# Minibinder mutations against a HORMA domain protein

The target was a HORMA domain-containing protein from Pentapetalae.

Target sequence: MAILTLSTDNYFVVAQKLKEAEITEQDSLLLTRNLLRIAIFNISYIRGLFPEKYFNDKSVPALEMKIKKLMPMDAESRRLIDWMEKGTLILLI

Starting binder, the first template: NKKRKRLKKLLSYIAKLYKKSPKVRLAVARYFKKLAKKKKSKSQKKQADKIIDELEDIIDDDDASDDVKEVAGDLADHLFFAFFQ

Here is the predicted structure of the unmutated complex.
């Protein structure tokens, strides 16, 4: 049974760069984009903005944590995800 | 509690990125400035208010580092400006 996803590989590489060596500007922006998204999703979980069934647990072994990922279950959850995903793309430009 | 501990750890990683690349702070500000231009529903404003409340609780958390509190404050200010100005 696979618990890990493709996103875990990205976080592992990024966490290693934070610990060891130089992070390029582009790596820093990509990391920040992902960390902002995860932070907002976990705040929405903590404050109960959506039912618990809207969140999937995702393991990020490199960060030694499980995170709550908000899933697009209705118009409101999709809207929050959209402004996080569409907005944070700016960090890559 | 355990939920807030994870959030504080996430914010500490953002704090490290702010230190390693000063352009990251500018890019975050640009993102929220663009978010401020988008129309917001009442429901989105209520969600933003609750997100700000959690960030403010971290600012008041004696167990949070100064770096984590700074990021929480920075994000809370950005959200307030984007949704309520």
């Amino acid at each position: 049974m696979a618990i890990l996803t493709l996103s875990t590989d990205n976080y592992f590489v990024v966490a290693q760069k934070l610990k060891e060596a130089e992070i390029t500007e582009q790596d820093s922006l990509l990391l920040t984009r992902n960390l902002l998204r995860i932070a907002i999703f976990n705040i929405s979980y903590i404050r109960g903005l959506f039912p618990e069934k809207y969140f999937n647990d995702k393991s990020v072994p490199a960060l030694e944590m499980k995170i709550k990922k908000l899933m697009p279950m209705d118009a409101e959850s999709r809207r929050l995800i959209d402004w996080m995903e569409k907005g944070t793309l700016i960090l890559l430009i | 509690n355990k939920k807030r501990k994870r959030l504080k750890k996430l914010l500490s990683y953002i704090a490290k990125l702010y230190k390693k690349s000063p352009k990251v702070r500018l890019a975050v500000a640009r993102y929220f400035k663009k978010l401020a231009k988008k129309k917001k529903s009442k429901s989105q404003k209520k969600q933003a208010d609750k997100i700000i409340d959690e960030l403010e609780d971290i600012i008041d958390d004696d167990d949070a580092s100064d770096d984590v509190k700074e990021v929480a404050g920075d994000l809370a200010d950005h959200l307030f400006f984007a949704f309520f100005q």

All structures and binding effects described here, however believable, were computed rather than measured.

1. K9H with S43K was predicted to be neutral, and the template was kept. In binder helix 1, H9 still lay against target M65 but lost the lysine's hydrogen bond to the backbone of target L63. In helix 3, K43 replaced a hydrogen bond to target E76 with simple contact. Neither bond appeared essential.

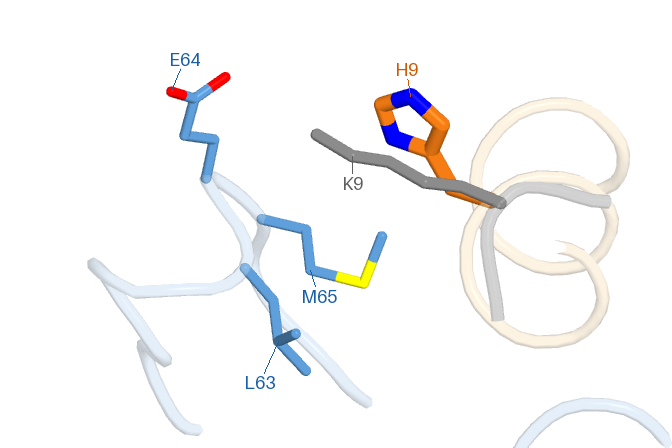
K9H beside target L63, E64 and M65, with the old side chain in gray, the new one in orange and target residues in blue. Only one of the repeated predictions is pictured each time, with dashes for its possible hydrogen bonds; the text follows the consensus of the predictions, so the two can differ.

2. The R6E, E54R mutant greatly underperformed the template in silico. Binder R6 had touched target M65, while E54 in helix 3 had lain across target I43 and I46 and formed a salt bridge with R47. The mutant could not be placed reliably, so its contacts were unknown, but turning that salt bridge into a pairing of two arginines was a plausible cause.

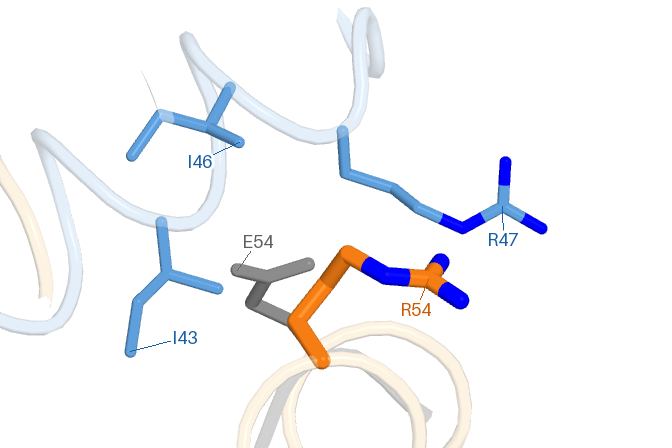
E54R with target I43, I46 and R47.

3. Predicted affinity decreased sharply with L55K and L79Y, and no trustworthy binding mode emerged. In the template, L55 of helix 3 rested on target I43, and L79 of helix 4 only grazed target W83. Putting a charge against an isoleucine may have been costly, although the tyrosine could also have contributed.

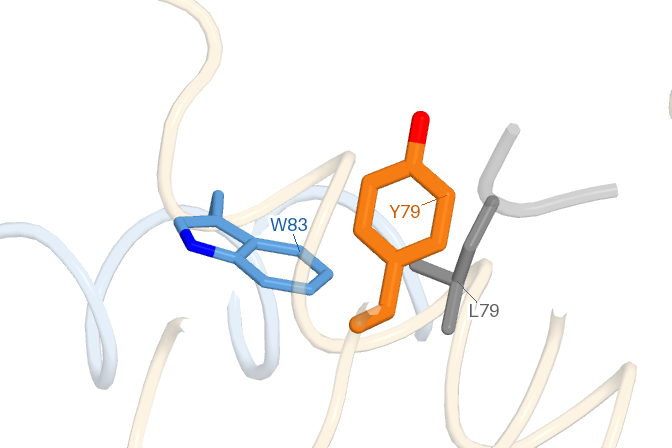
L79Y near target W83, with the mutant laid onto the template's pose.

4. R4K and Q44M left predicted affinity about the same. Binder K4 made no steady contact, whereas the arginine had sat near the like charge of target R47. In helix 3, M44 touched target W83 instead of R79. Elsewhere, binder K9 gained a hydrogen bond to the target backbone and binder Y31 lost one, so small changes may have cancelled. The starting binder remained the template.

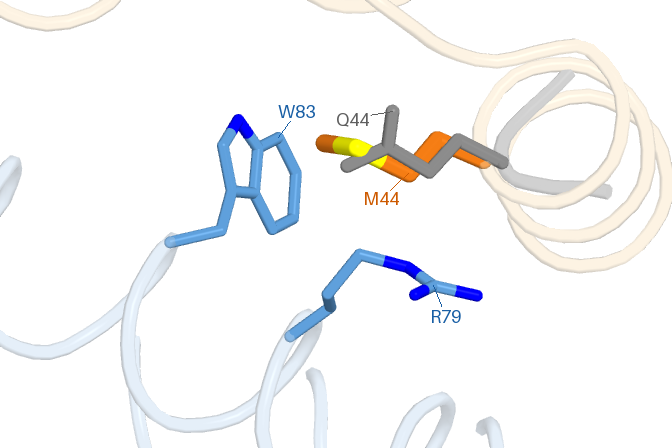
Q44M with target R79 and W83.

5. R6N with L79F came out ahead in the prediction and became the template. Binder N6 preserved the contact with target M65 and added a hydrogen bond to the backbone of K66, a role suited to a short amide. Binder F79 reached target I40, where the leucine had merely brushed W83. Either the polar bond or the added hydrophobic contact could have supplied the gain.

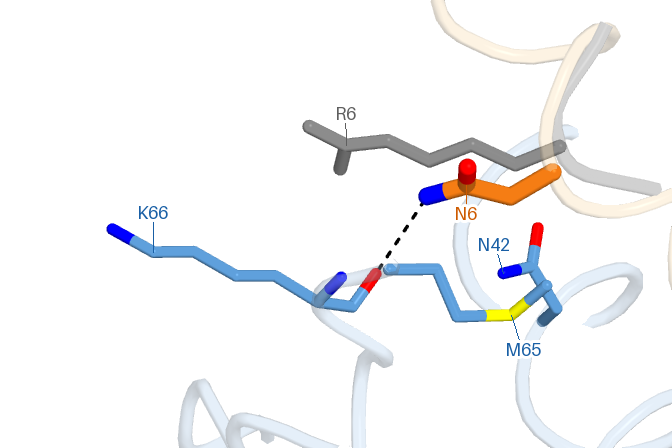
R6N beside target N42, M65 and K66.

6. Together, L7N, V24S and Q44N were predicted to be deleterious. Binder L7 had covered target A39, I43 and I46, whereas N7 hydrogen-bonded to target N42. In helix 2, S24 exchanged the valine's packing against target S28 and T32 for a hydrogen bond to S28. Binder N44 retained target W83 but lost R79. The new bonds apparently did not repay the lost packing.

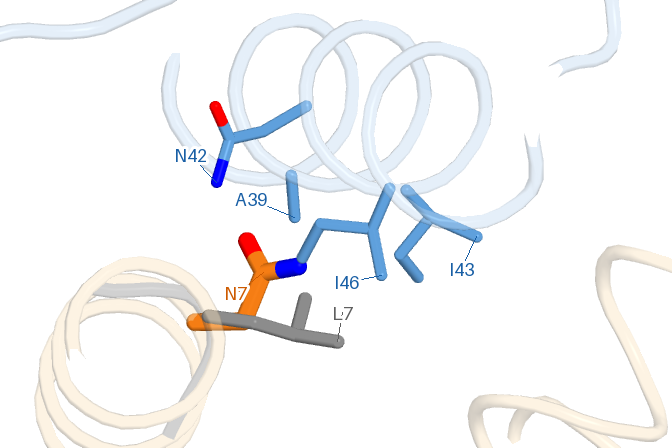
L7N among target A39, N42, I43 and I46.

7. The L7K, L75A mutant finished far behind in the prediction, with no dependable placement on the target. Both leucines had occupied nonpolar surface: L7 on target A39, I43 and I46, and L75, in helix 4, on target L36. A charge at one site and a shorter side chain at the other probably undermined this hydrophobic fit.

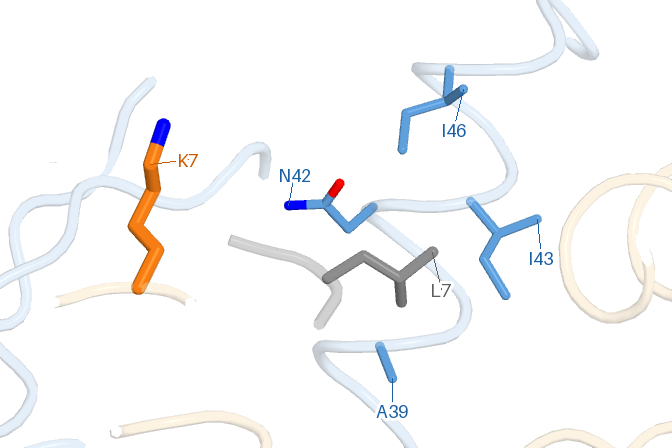
L7K near target A39, N42, I43 and I46, with the mutant laid onto the template's pose.

8. K9H, K40V and Q47R jointly decreased predicted affinity. The new binder arginine in helix 3 kept target L49, reached F50 and formed a salt bridge with E76. Binder H9, however, gave up a backbone hydrogen bond to target L63 and a salt bridge with E64. Binder loop position 40 had no stable contact before or after. Since K9H had been tolerated in mutant 1, the contacts offered no clear explanation.

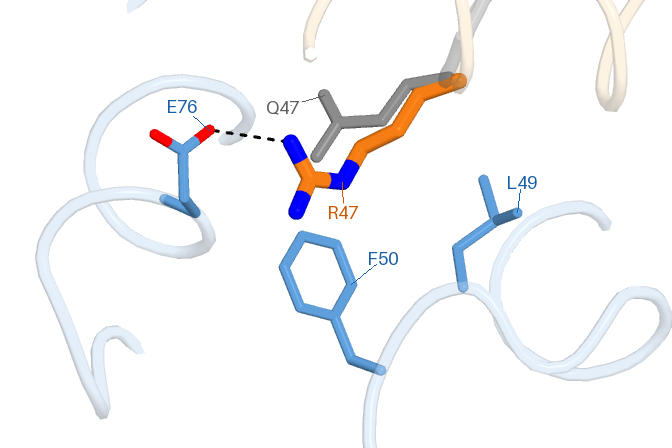
Q47R with target L49, F50 and E76.

9. K3S, K9Y and I14F, all in helix 1, performed on a par with the template in silico and were not retained. Binder S3 added target Y45, F14 added target T32, and Y9 traded the lysine's polar bonds for packing against target L63 and M65. Losses elsewhere, including binder L17 with target T32 and binder L75 with target L36, may have offset these additions.

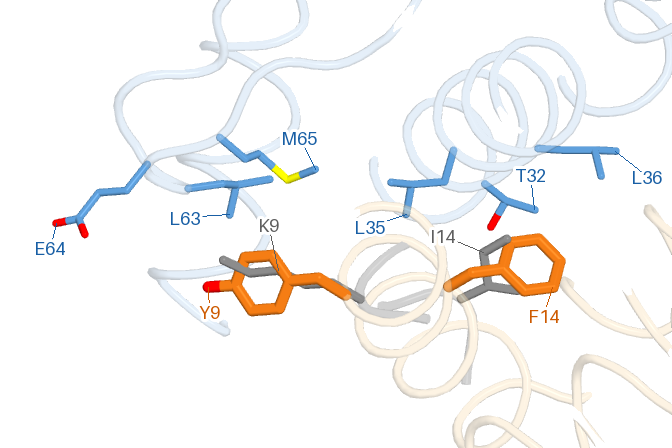
K9Y and I14F with target T32, L35, L36, L63, E64 and M65.

10. The combination of Y31F, S43A and L55N was predicted to be strongly deleterious, and the binder shifted on the target. F31 in helix 2 stayed against target G87 and T88 but could not hydrogen-bond to the W83 backbone. Binder A43 lost the bond to target E76, and N55 let go of target I43. As in mutant 3, a polar replacement for L55 was a likely but unisolated cause.

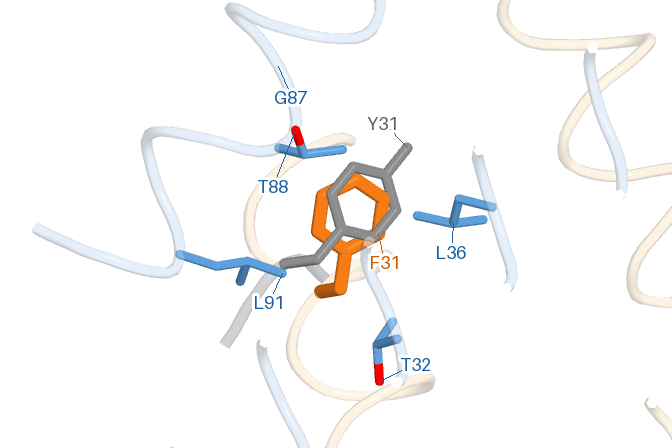
Y31F with target T32, L36, G87, T88 and L91, the old binder laid onto the new pose.

11. A mutant carrying L10V, K23R, L35H and I51P underperformed in silico. Binder V10 added contact with target L35, and binder H35 hydrogen-bonded to target W83. Against this, R23 lost the salt bridge to target E25, and P51 kept target I43 but lost I40 and L49. Proline, which lacks a backbone amide hydrogen, may also have destabilized helix 3.

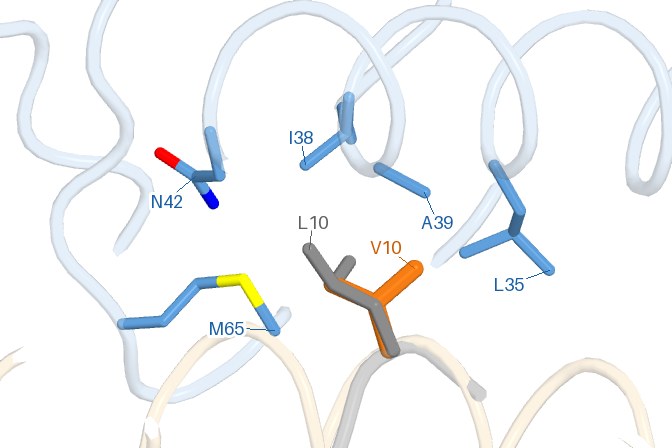
L10V among target L35, I38, A39, N42 and M65.

12. Predicted affinity increased with K3Q, L10I, Y13L and Y31F, and all were carried forward. Binder Q3 extended beyond target I46 to N42, Y45 and K68, with a backbone hydrogen bond to N42. Binder I10 added target L35, while L13 kept the tyrosine's partners. F31 forfeited its hydrogen bond but now met target L36, W83, I90 and L91 as well as G87 and T88. Removing the hydroxyl may have let the ring settle into this nonpolar site, though it had not done so in mutant 10.

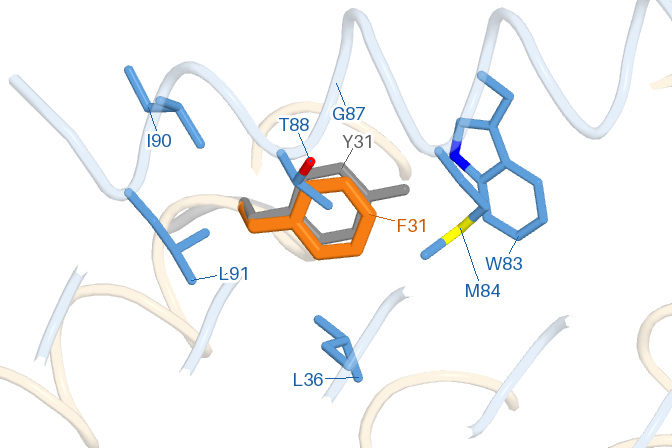
Y31F among target L36, W83, M84, G87, T88, I90 and L91.

13. The I14M, L35A, I59V mutant outperformed the template in silico and replaced it. The flexible binder M14 spanned target L35 and L36, where isoleucine had reached only L35. Binder A35 still touched target W83, and position 59 made no steady contact with either side chain. In helix 2, F31 gained target M84 and F32 gained target W83, perhaps because the nearby alanine left more room.

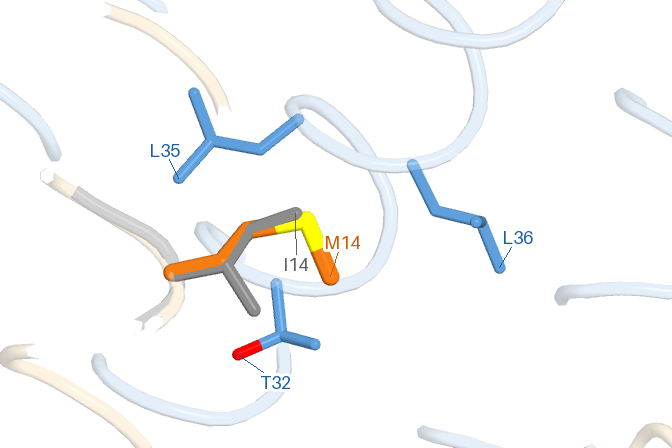
I14M beside target T32, L35 and L36.

14. With I10L, F31Y, Q44M and F79I, the binder came out behind in the prediction. Its Y31 regained the hydrogen bond to the target W83 backbone but lost packing against W83, M84, I90 and L91. Binder L10 lost target L35, and I79 only skimmed target I40, where phenylalanine had engaged I40 and W83. Binder M44 added target W83, apparently too little to make up for the lost nonpolar contact.

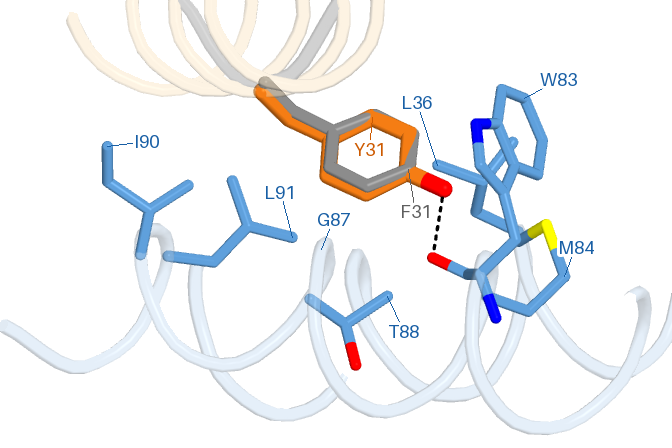
F31Y among target L36, W83, M84, G87, T88, I90 and L91.

15. V28Y plus D53Q made little difference to predicted affinity, so the template stood. In helix 2, Y28 lay against target T32 and L36, whereas valine had scarcely reached the target, but binder F31 lost target M84. Binder Q53 continued to hydrogen-bond with target R47. The larger ring may simply have exchanged one contact for another.

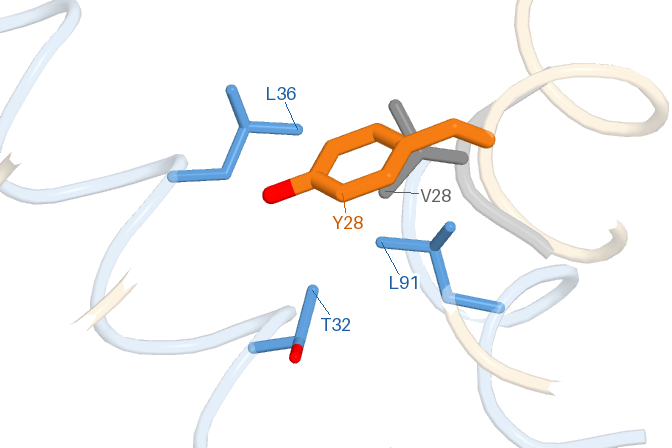
V28Y with target T32, L36 and L91.

16. Q47I and D57E were predicted to be neutral and were set aside. Binder I47 remained on target L49 without the glutamine's hydrogen bond to E76, while binder I51 lost touch with L49. E57 preserved the salt bridge to target R47, suggesting that either acidic side chain could serve there.

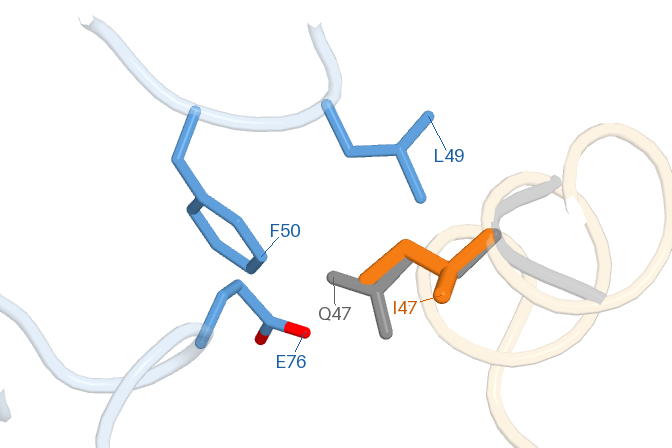
Q47I with target L49, F50 and E76.

17. The R4K, V28T mutant drew level with the template in the prediction and did not replace it. Binder K4 avoided the close approach to the positive charge of target R47 but nearly lost I46, a possibly even trade. Binder T28, like valine, made only glancing contact with target T32 and L91.

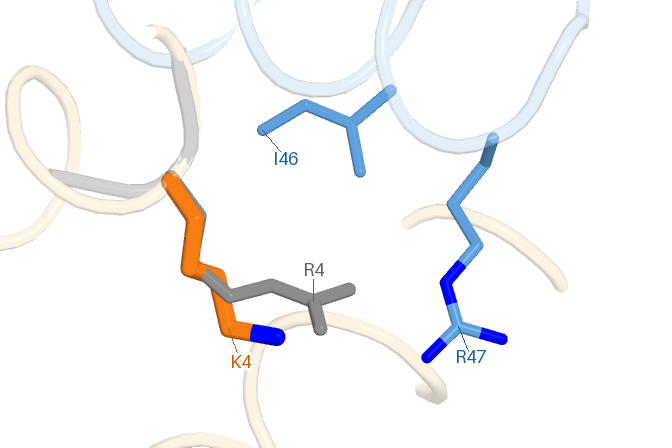
R4K beside target I46 and R47.

18. I10S, M14L, Q44I and L55Y produced a large decrease in predicted affinity. The small, polar binder S10 hardly reached target L35, I38, A39 and M65, and L14 touched target T32 instead of L35 and L36. Binder I44 only brushed target R79 and W83, while Y55 stayed on target I43. Binder F31 and F32 also lost contacts. Poorer hydrophobic packing along helices 1 and 2 was a likely cause, though the bulkier Y55 could not be excluded.

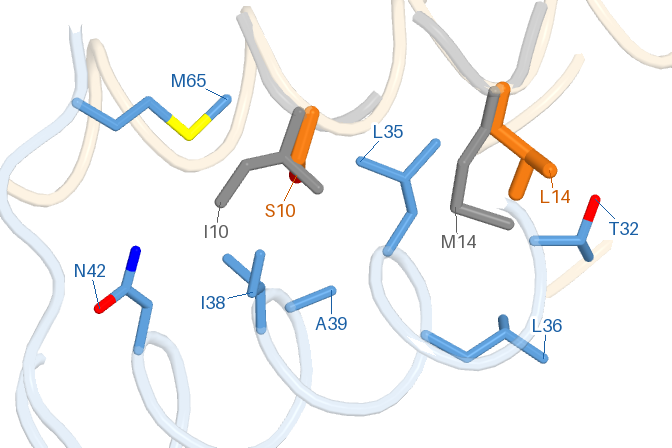
I10S and M14L with target T32, L35, L36, I38, A39, N42 and M65.

Mutant 13 was the best design overall and came out far ahead of the starting binder in the prediction, with a confidently modelled interface. It carried K3Q, R6N, L10I, Y13L, I14M, Y31F, L35A, I59V and L79F.

Final sequence: NKQRKNLKKILSLMAKLYKKSPKVRLAVARFFKKAAKKKKSKSQKKQADKIIDELEDIVDDDDASDDVKEVAGDLADHFFFAFFQ

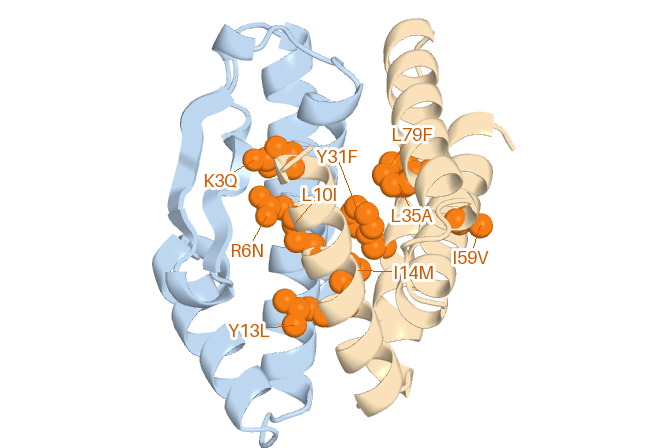
The whole final complex, with the target in pale blue, the binder in pale orange and side chains that differ from the start as orange spheres.

The predictions favored a binder that covered the target's helical surface from L35 to I46 with nonpolar side chains: L7, I10 and M14 from binder helix 1, I51 and L55 from helix 3, and L75 and F79 from helix 4. At the target patch from W83 to L91, they favored phenylalanine at binder position 31, accompanied by a small residue at 35. Polar groups completed the preferred interface, with amides at binder positions 3 and 6 bonding to the backbone of target K66, and acids at 54 and 57 pairing with target R47. Binder positions 4, 28 and 43 appeared more tolerant.

The predictions disfavored mutants with polar or charged residues at binder positions 7, 10 or 55, a reversed charge at 54, or proline at 51. Because mutations always came in groups, each positional preference remained an inference. The recurring pattern was that a new hydrogen bond did not restore predicted affinity when hydrophobic packing was given up alongside it.